A phenylalanine lies at the centre of this site, on a strand whose backbone is open to hydrogen bonding from a partner. The target is a short-chain dehydrogenase from Candidatus Pacearchaeota, possibly just one domain of it, and the binder is a nanobody, numbered sequentially along its chain.

Target: MGSRKLVFITGASRGIGKALAQRFLKEDYEVIGTSTGKESFKHPNLAFLKLDLSSPKSIDKCISHFLRLDKKIDILINNAGIWSGNDGDATMYLNSLRKVLEVNLFGTIN

Starting nanobody: QVQLVESGGGLVQAGGSLRLSCAASGRTFSLYAMGWFRQAPGKEREFVAAIYLDDGSTYYADSVKGRFTISRDNAKNTVYLQMNSLKPEDTAVYYCAAIGLKILGVLRWLYEYWGQGTQVTVSS

Backbone model:
């Protein structure tokens, strides 16, 4: 399909996630970053996905979209984390997203 | 599914104007953004403009900023591209595109739905 490798980074709008996104963009990757708010920077190979990590519907919609596009994810970086201490639903949804994206990554590698 | 049909293309002299329309039908309530791409002969399809159905914000390629305006009519599920001060380098097939995910970006492969295209030819 495209020649560029794709990196998916959760929590890419600020902090470490933003720095990672900017680094991969410099190395000629396409980057999809998730955020829950305002996008903090622009790049022609960057897309920001408004993903509500606490919503199974939001995660399912995201997964379905990538499956329809037949787009392979080469690198997944789960930077958003779950830092609320009692956020079991968010942890479950992140693990589900991670599992599906890891299957797509392994499919790309294998 | 969503179907997109473009109209309004044609031949126009440099400095002139054209207005493209894209009518969306089907499951249009699920769309997040609609926009326009163009493809000149021998070139890759490139982003022109998009409008986000969430907040109505617009986004333009640098090459068309100030000359092109994207707008929409929610009652008709129609998106318009007003093209002013046309130049010969604007000659291309213009494609309407749409996406049903809350994602911001200009990458062609993000867009799920595509029209058949409408030819715009700008003569010198």
């Amino acid at each position: 399909m495209g020649s560029r490798k794709l990196v998916f980074i959760t929590g890419a709008s600020r902090g470490i996630g933003k720095a990672l996104a900017q680094r991969f963009l410099k190395e000629d990757y396409e980057v999809i970053g998730t955020s829950t708010g305002k996008e903090s920077f622009k790049h022609p190979n960057l897309a920001f996905l408004k993903l509500d990590l606490s919503s199974p519907k939001s995660i399912d919609k995201c997964i379905s979209h990538f499956l329809r596009l037949d787009k392979k994810i080469d690198i997944l970086i789960n930077n958003a984390g779950i830092w609320s201490g009692n956020d079991g639903d968010a942890t479950m949804y992140l693990n589900s997203l991670r599992k599906v994206l890891e299957v797509n990554l392994f499919g790309t590698i294998n | 599914q969503v179907q997109l049909v473009e109209s309004g293309g044609g031949l126009v002299q440099a400095g002139g104007s054209l207005r493209l329309s894209c009518a969306a039908s089907g499951r249009t309530f699920s769309l997040y953004a609609m926009g326009w791409f163009r493809q000149a002969p021998g070139k890759e399809r490139e982003f022109v403009a998009a409008i986000y159905l969430d907040d109505g914000s617009t986004y333009y390629a640098d090459s068309v900023k100030g000359r092109f305006t994207i707008s929409r009519d929610n009652a008709k599920n129609t998106v318009y591209l007003q093209m002013n001060s046309l130049k010969p380098e604007d000659t291309a097939v213009y494609y309407c595109a749409a996406i049903g995910l809350k994602i911001l970006g200009v990458l062609r492969w993000l867009y799920e739905y595509w029209g058949q295209g409408t030819q715009v030819t700008v003569s010198s």

Every structure and effect described here is a computed prediction about the interface, with nothing measured.

The nanobody binds mainly through CDR3 in the starting model. Its Leu104 and Lys102 form backbone hydrogen bonds with the target's Phe48 and Lys50, and its Ile103 lies against that same strand. Binder Trp109 covers the target's Leu6, Ile32, Leu69 and Lys71 while hydrogen-bonding to Glu30. Salt bridges join binder Glu112 to target Arg68, and binder Asp54, in CDR2, to target Lys50. This design is the first lead.

Round 1 makes the replacement G105T, and predicted binding is sharply reduced. The binder's Gly105 only grazes the target's Leu46 and Ala47, and with threonine no reliable complex emerges. The loop may need glycine's small size or its backbone freedom here.

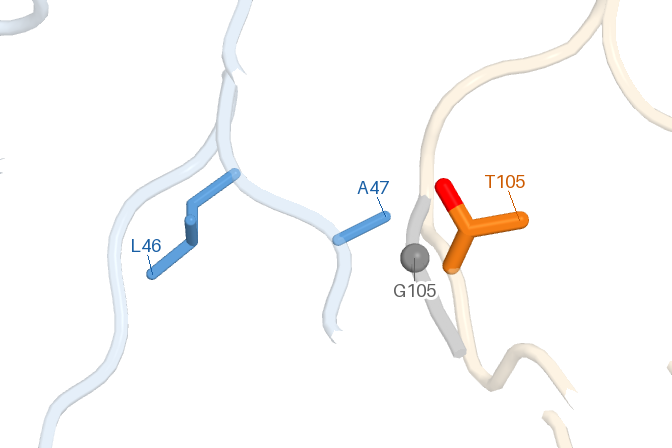
G105T beside target Leu46 and Ala47, with the old side chain gray, the new one orange and target residues blue. These views use one predicted model apiece and draw its polar contacts as dashes; the description keeps to bonds found in a majority of the models.

In round 2, L107Y comes out far behind in the prediction. Binder Leu107 rests against the target's Glu30 and Asn45. The tyrosine variant cannot be placed with confidence, but a rigid ring plausibly fits this spot less well than an aliphatic chain.

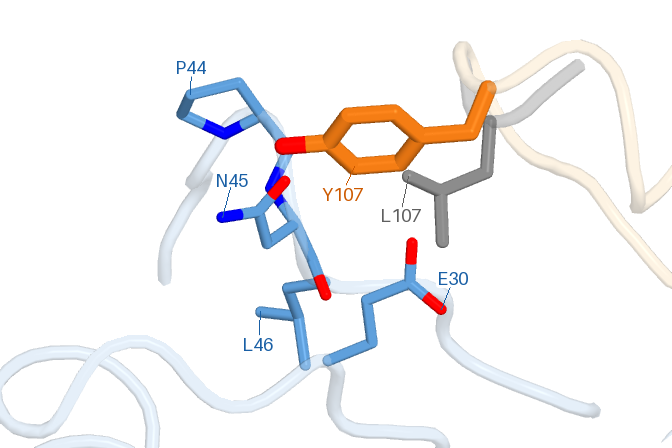
L107Y laid onto the earlier pose, near target Glu30, Pro44, Asn45 and Leu46.

Round 3 tests L104Q/W109Y, with a strongly negative predicted effect. The replacements alter both the residue bonded to target Phe48 and the large ring covering target Leu6 and Ile32. The binding mode becomes uncertain, and neither change can be singled out.

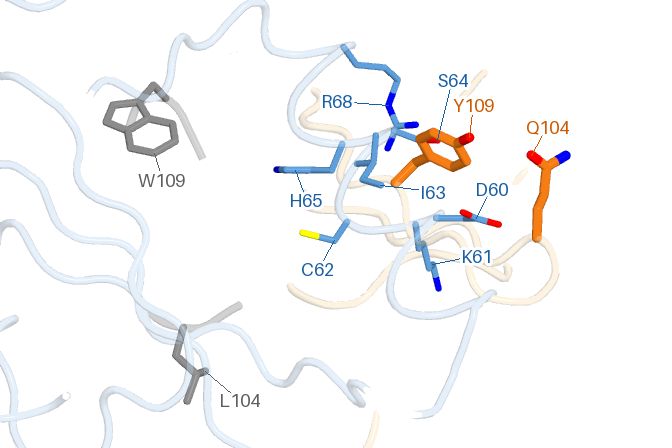
L104Q/W109Y laid onto the earlier pose, with target Asp60 through His65 and Arg68.

With L101P/W109S in round 4, predicted binding is greatly reduced. Binder Leu101 touches the target's Leu49, Lys61 and His65 in the current lead. Proline restricts the backbone, and serine offers little of tryptophan's nonpolar surface, so either could explain why no dependable pose is found.

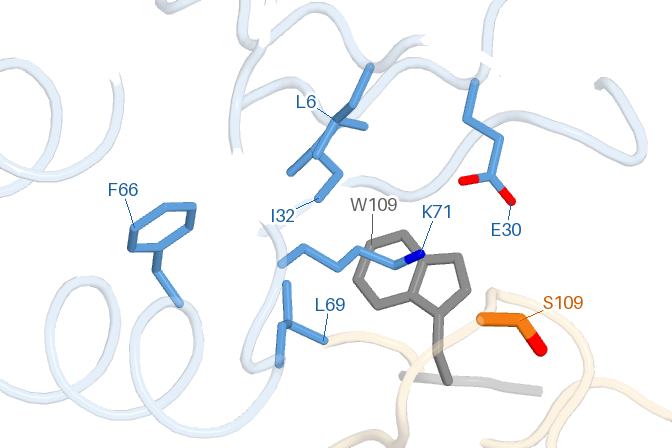
W109S with target Leu6, Glu30, Ile32, Phe66, Leu69 and Lys71.

Round 5, I99G/G100N/K102S, comes out behind in the prediction. Binder positions 99 and 100 have no consistent target contact, and Lys102 bonds to target Lys50 through its backbone. The variant's placement is unresolved, and the old contacts do not explain the loss.

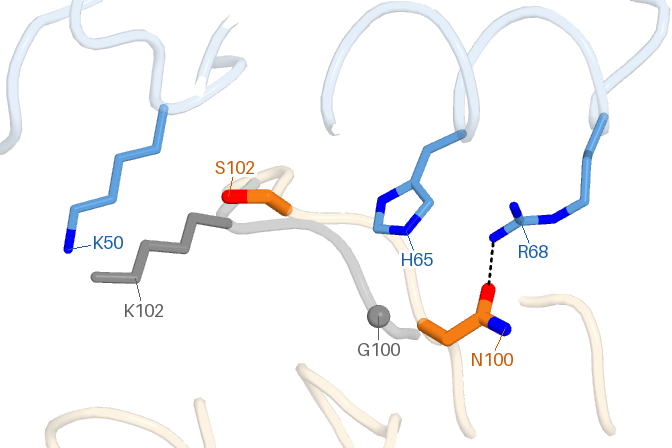
G100N and K102S near target Lys50, His65 and Arg68.

For G100R/L101S/L107N in round 6, the predicted effect is strongly negative. Two leucines that contact the target become small polar residues, while a bulky cation replaces glycine. Lost nonpolar packing is a reasonable guess, though there is no trustworthy pose to check it against.

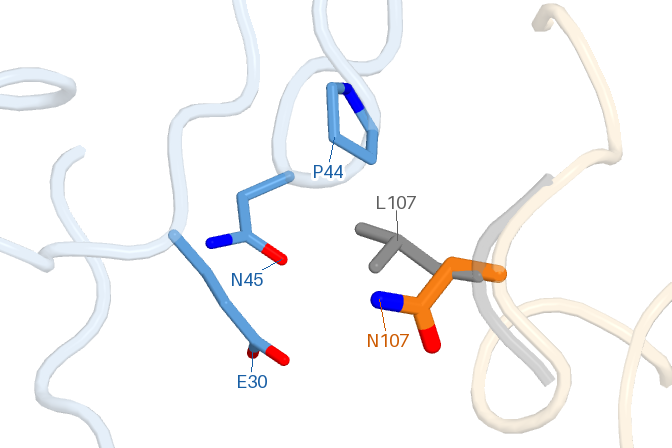
L107N laid onto the earlier pose, near target Glu30, Pro44 and Asn45.

Round 7 introduces L104E alone, and predicted binding is much reduced, with no convincing complex. Glutamate could in principle keep the backbone bond to target Phe48, so the side chain seems to matter too. Its negative charge may be unwelcome near the target's Glu39.

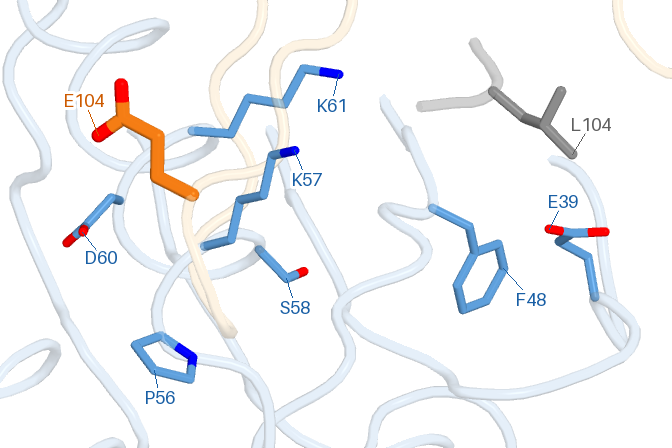
L104E laid onto the earlier pose, with target Glu39, Phe48, Asp60 and Lys61 among the residues drawn.

In round 8, L104R/L107M/W109Y falls far behind in the prediction. The binder's contacts with target Phe48, with Glu30 and Asn45, and with the patch around Ile32 are all put at stake together. The model settles on no clear arrangement, leaving the individual effects unknown.

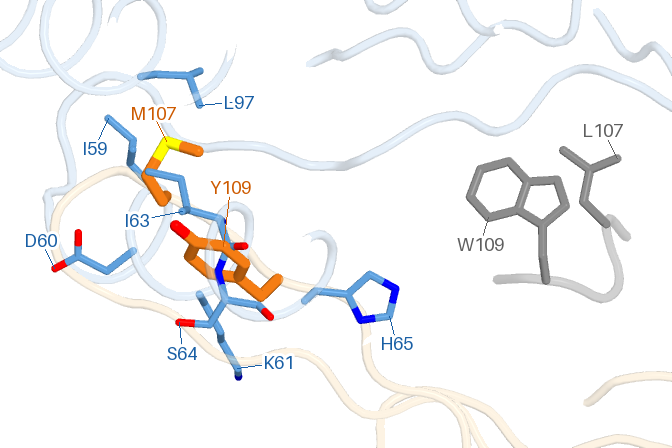
W109Y and L107M laid onto the earlier pose, with target Ile59, Ile63, His65 and Leu97 among the residues drawn.

Round 9 pairs Y59I/L104V, and the predicted effect is heavily negative. Binder Tyr59, in CDR2, lies against the target's Lys42, and isoleucine lacks its flat face. Valine brings a branch close to the backbone that bonds to target Phe48. Either might account for the uncertain pose.

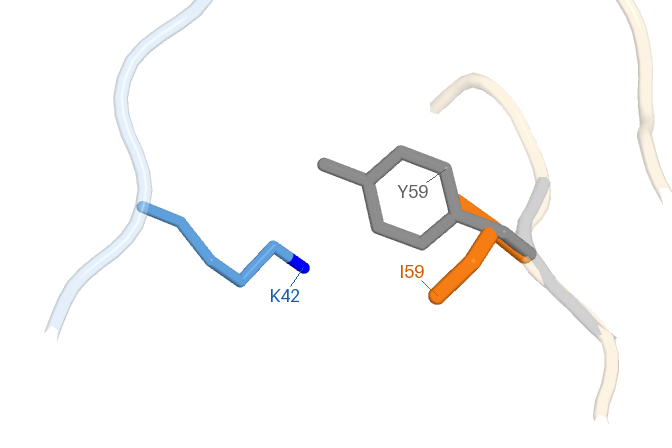
Y59I laid onto the earlier pose, beside target Lys42.

Predicted binding for L104I/G105S/Y111H, in round 10, is greatly reduced. Binder Tyr111 has no regular target contact, whereas the other two positions face the target's Leu46 to Phe48. No reliable pose results. Losing glycine again fits round 1, but is not isolated here.

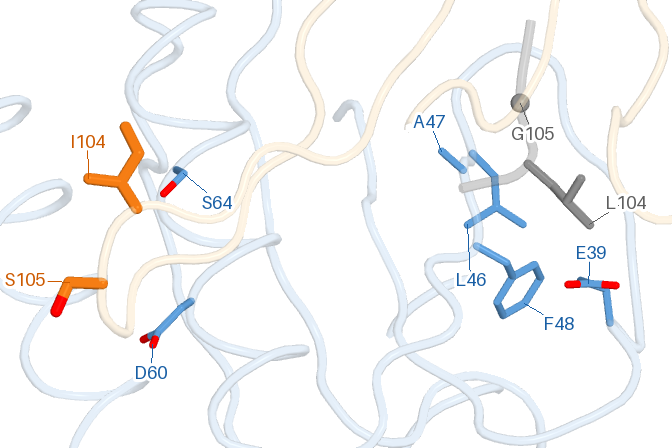
L104I and G105S laid onto the earlier pose, with target Glu39, Leu46, Ala47 and Phe48 among the residues drawn.

Round 11 tries L104N, which comes out far behind in the prediction and has no well-defined pose. Asparagine is neutral, so charge cannot be the whole story at this position. A short polar side chain may poorly support the backbone pairing with target Phe48.

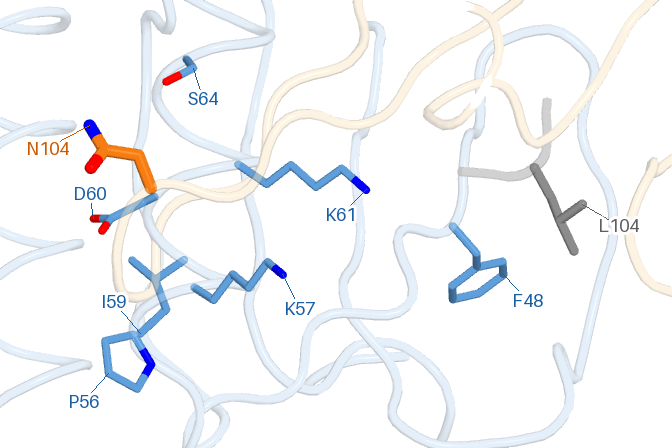
L104N laid onto the earlier pose, with target Phe48, Asp60 and Lys61 among the residues drawn.

In round 12, the predicted effect of Y59G is strongly negative. Glycine removes the ring that lies on target Lys42, and the complex is no longer confidently modelled. The tyrosine may supply a useful contact outside CDR3, support the nanobody's own fold, or both.

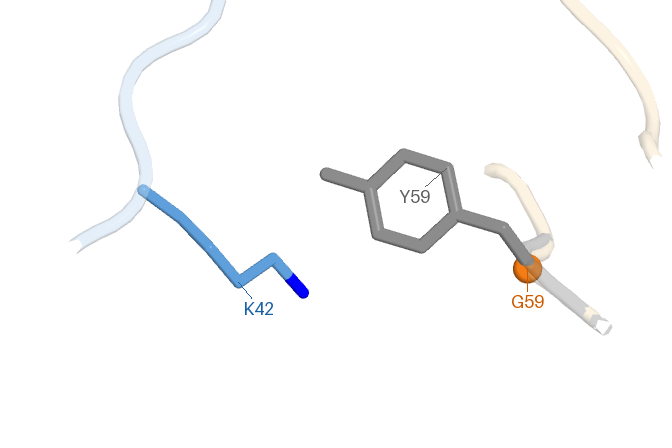
Y59G laid onto the earlier pose, beside target Lys42.

Round 13 makes the replacement K102P, and predicted binding is improved. The backbone hydrogen bond to target Lys50 persists, presumably through the carbonyl, since proline has no amide hydrogen. The ring may hold the loop in a suitable shape, and it also removes a positive charge near that target lysine. This variant becomes the current lead.

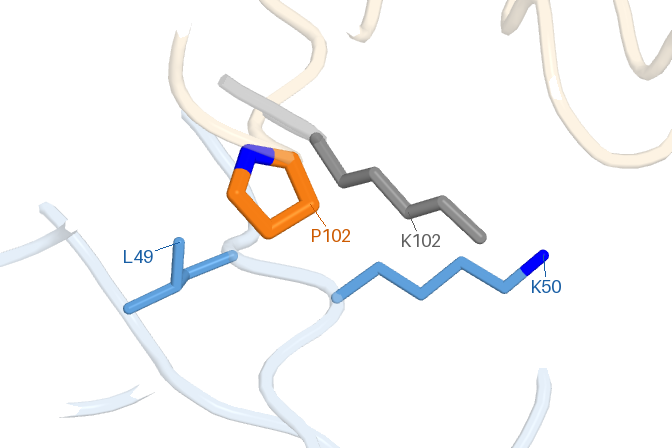
K102P beside target Leu49 and Lys50.

With L107M in round 14, predicted binding is essentially unchanged. Methionine keeps leucine's contacts with target Glu30 and Asn45 and also reaches Leu46 and Ala47. A flexible chain appears to fit where tyrosine did not, but the wider contact brings no clear gain, and the lead stays.

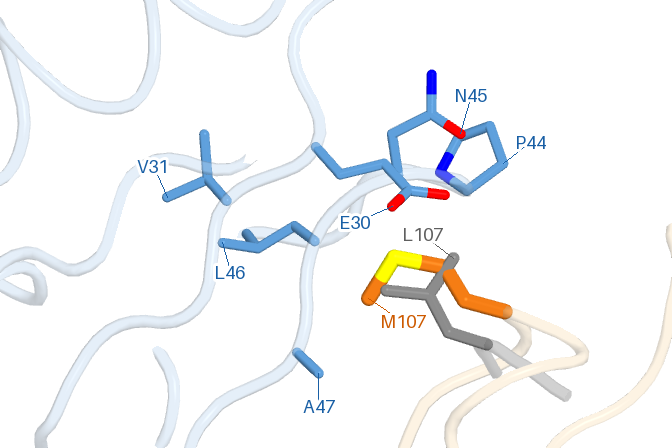
L107M with target Glu30, Val31 and Pro44 through Ala47.

Round 15, L101I/L104R/L107M, comes out ahead in the prediction. Binder Leu101, by now against target Cys62, His65 and Phe66, gives way to an isoleucine touching only His65. Binder Arg104 keeps the backbone bond to Phe48 and adds packing on target Glu39, while Met107 again extends to Leu46 and Ala47. The salt bridge from binder Asp54 to target Lys50 is lost.

Arginine's long, positive side chain plausibly suits an acidic neighbor, although no salt bridge is modelled and the credit cannot be assigned. The same arginine and methionine appear in round 8, so that loss may reflect W109Y or the different loop background. All three replacements carry forward.

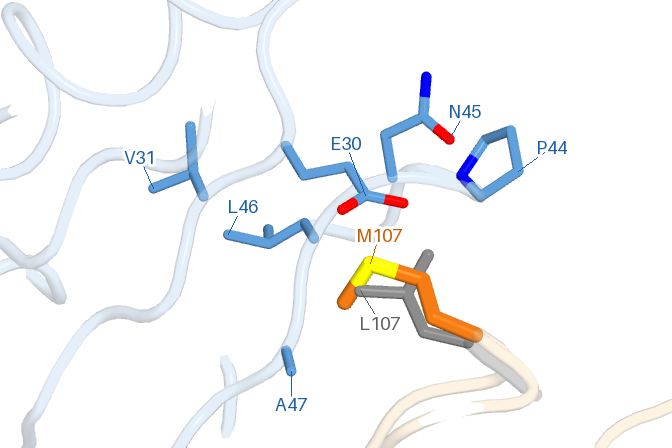
L107M within the triple replacement, with target Glu30, Val31 and Pro44 through Ala47.

In round 16, I101L/V106Y/W109K leaves predicted binding greatly reduced. Several contacts are gained: binder Leu101 reaches target Arg68 and Leu69, Tyr106 adds target His43 to Pro44, and Gly100 hydrogen-bonds to Arg68. Binder Lys109 forms a salt bridge with Glu30, but gives up tryptophan's packing on Leu6, Ile32 and Leu69 and sits near the like-charged target Lys71. Binder Pro102 also loses its bond to Lys50, and Met107 its contact with Leu46. Uncovering the nonpolar patch is a likely cost, though not an isolated one.

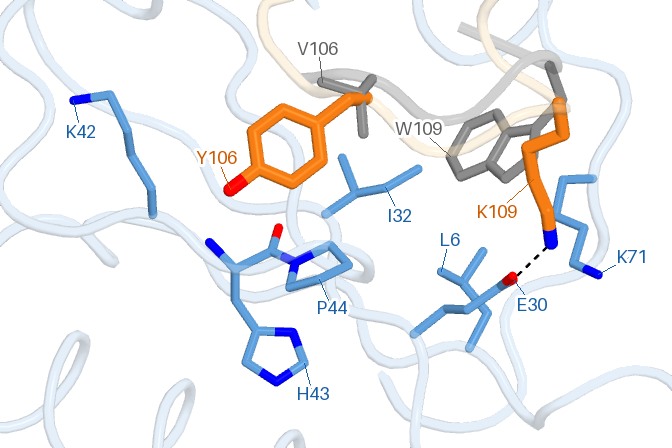
W109K and V106Y with target Leu6, Glu30, Ile32, His43, Pro44 and Lys71.

Round 17 tests A33S/R108P, and the predicted effect is positive. Neither binder position, one in CDR1 and the other in CDR3, contacts the target consistently before or after, so contacts do not explain the gain. Proline might steady the loop between Met107 and Trp109. Both replacements join the current lead.

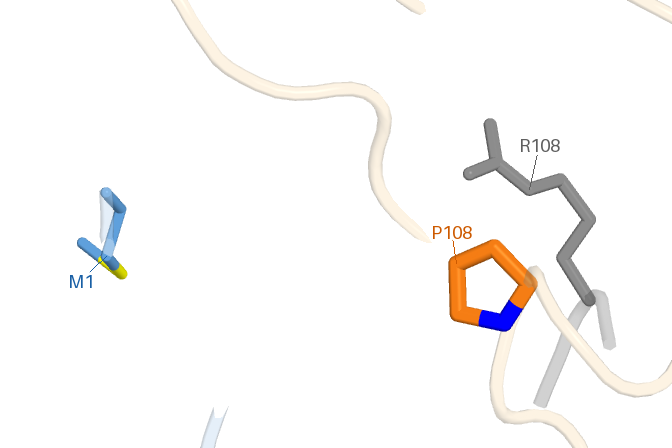
R108P with target Met1.

With V106I/W109N/E112Q, round 18 comes out behind in the prediction. Binder Ile106 keeps valine's contact with target Pro44. Asn109 retains a hydrogen bond to Glu30 but loses the packing on Leu6, Glu30, Ile32 and Lys71, and Gln112 trades the salt bridge with target Arg68 for a bond to its backbone. Binder Met107 also leaves Leu46 and Ala47. Together these changes suggest that hydrogen bonds do not make up for lost packing and charge pairing.

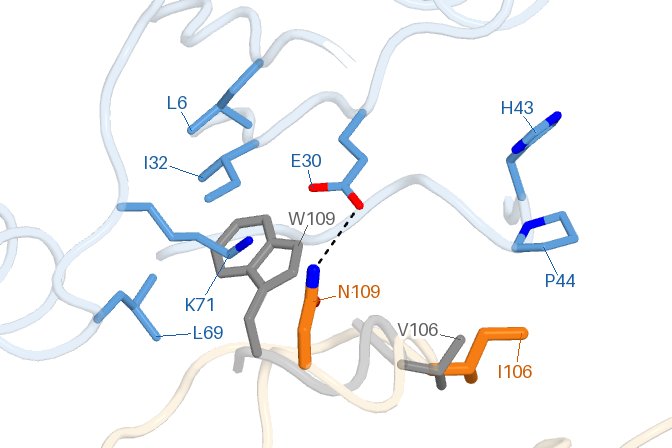
W109N and V106I with target Leu6, Glu30, Ile32, Pro44, Leu69 and Lys71.

Round 19 combines Y59V/P102G/G105A, and predicted binding is sharply reduced. The binder loses the ring on target Lys42, the proline now resting on target His65, and the glycine beside Leu46 and Ala47. No credible pose remains, and any of the three could contribute.

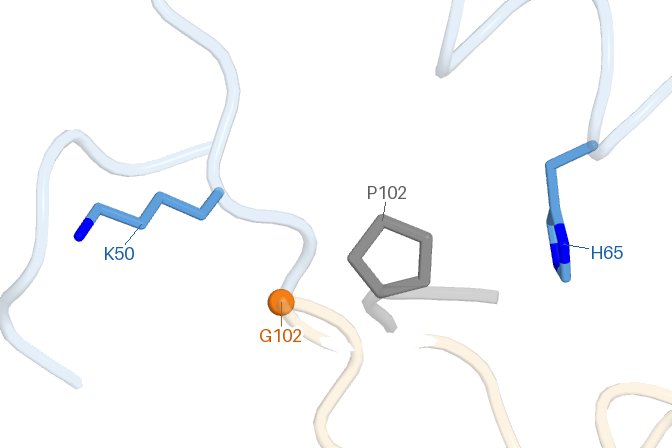
P102G near target Lys50 and His65.

The best design is the lead from round 17, carrying A33S/L101I/K102P/L104R/L107M/R108P. It comes out far ahead of the starting nanobody in the prediction, although its modelled interface is only moderately confident.

Final nanobody: QVQLVESGGGLVQAGGSLRLSCAASGRTFSLYSMGWFRQAPGKEREFVAAIYLDDGSTYYADSVKGRFTISRDNAKNTVYLQMNSLKPEDTAVYYCAAIGIPIRGVMPWLYEYWGQGTQVTVSS

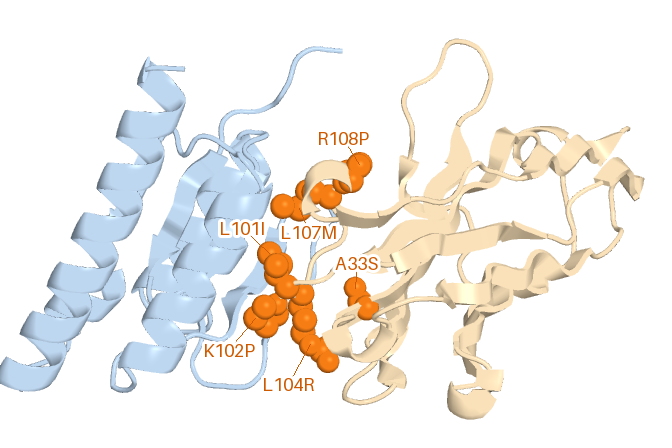
The whole final complex, with the target pale blue, the binder pale orange and side chains that differ from the start as orange spheres.

The predictions favor a CDR3 that pairs its backbone with target Phe48 and covers the nonpolar surface on either side. Binder position 104 makes that pairing, with leucine or, in the improved loop, an arginine that reaches target Glu39. Position 109 is best left as tryptophan, which covers target Leu6 and Ile32 while bonding to Glu30. Every variant lacking it does worse, though each carries other replacements too.

Around these, the favored binder has aliphatic side chains at 101 by target His65, at 103 on Ala47 and Leu49, at 106 on Pro44, and at 107, where leucine and methionine serve about equally. It has proline at 102, glycine at 105, tyrosine at 59 against target Lys42, and glutamate at 112 opposite target Arg68. Proline at 108 and serine at 33 are supported only as a pair. The clearest things to avoid, each predicted to be costly on its own, are glutamate or asparagine at 104, threonine at 105, tyrosine at 107 and glycine at 59.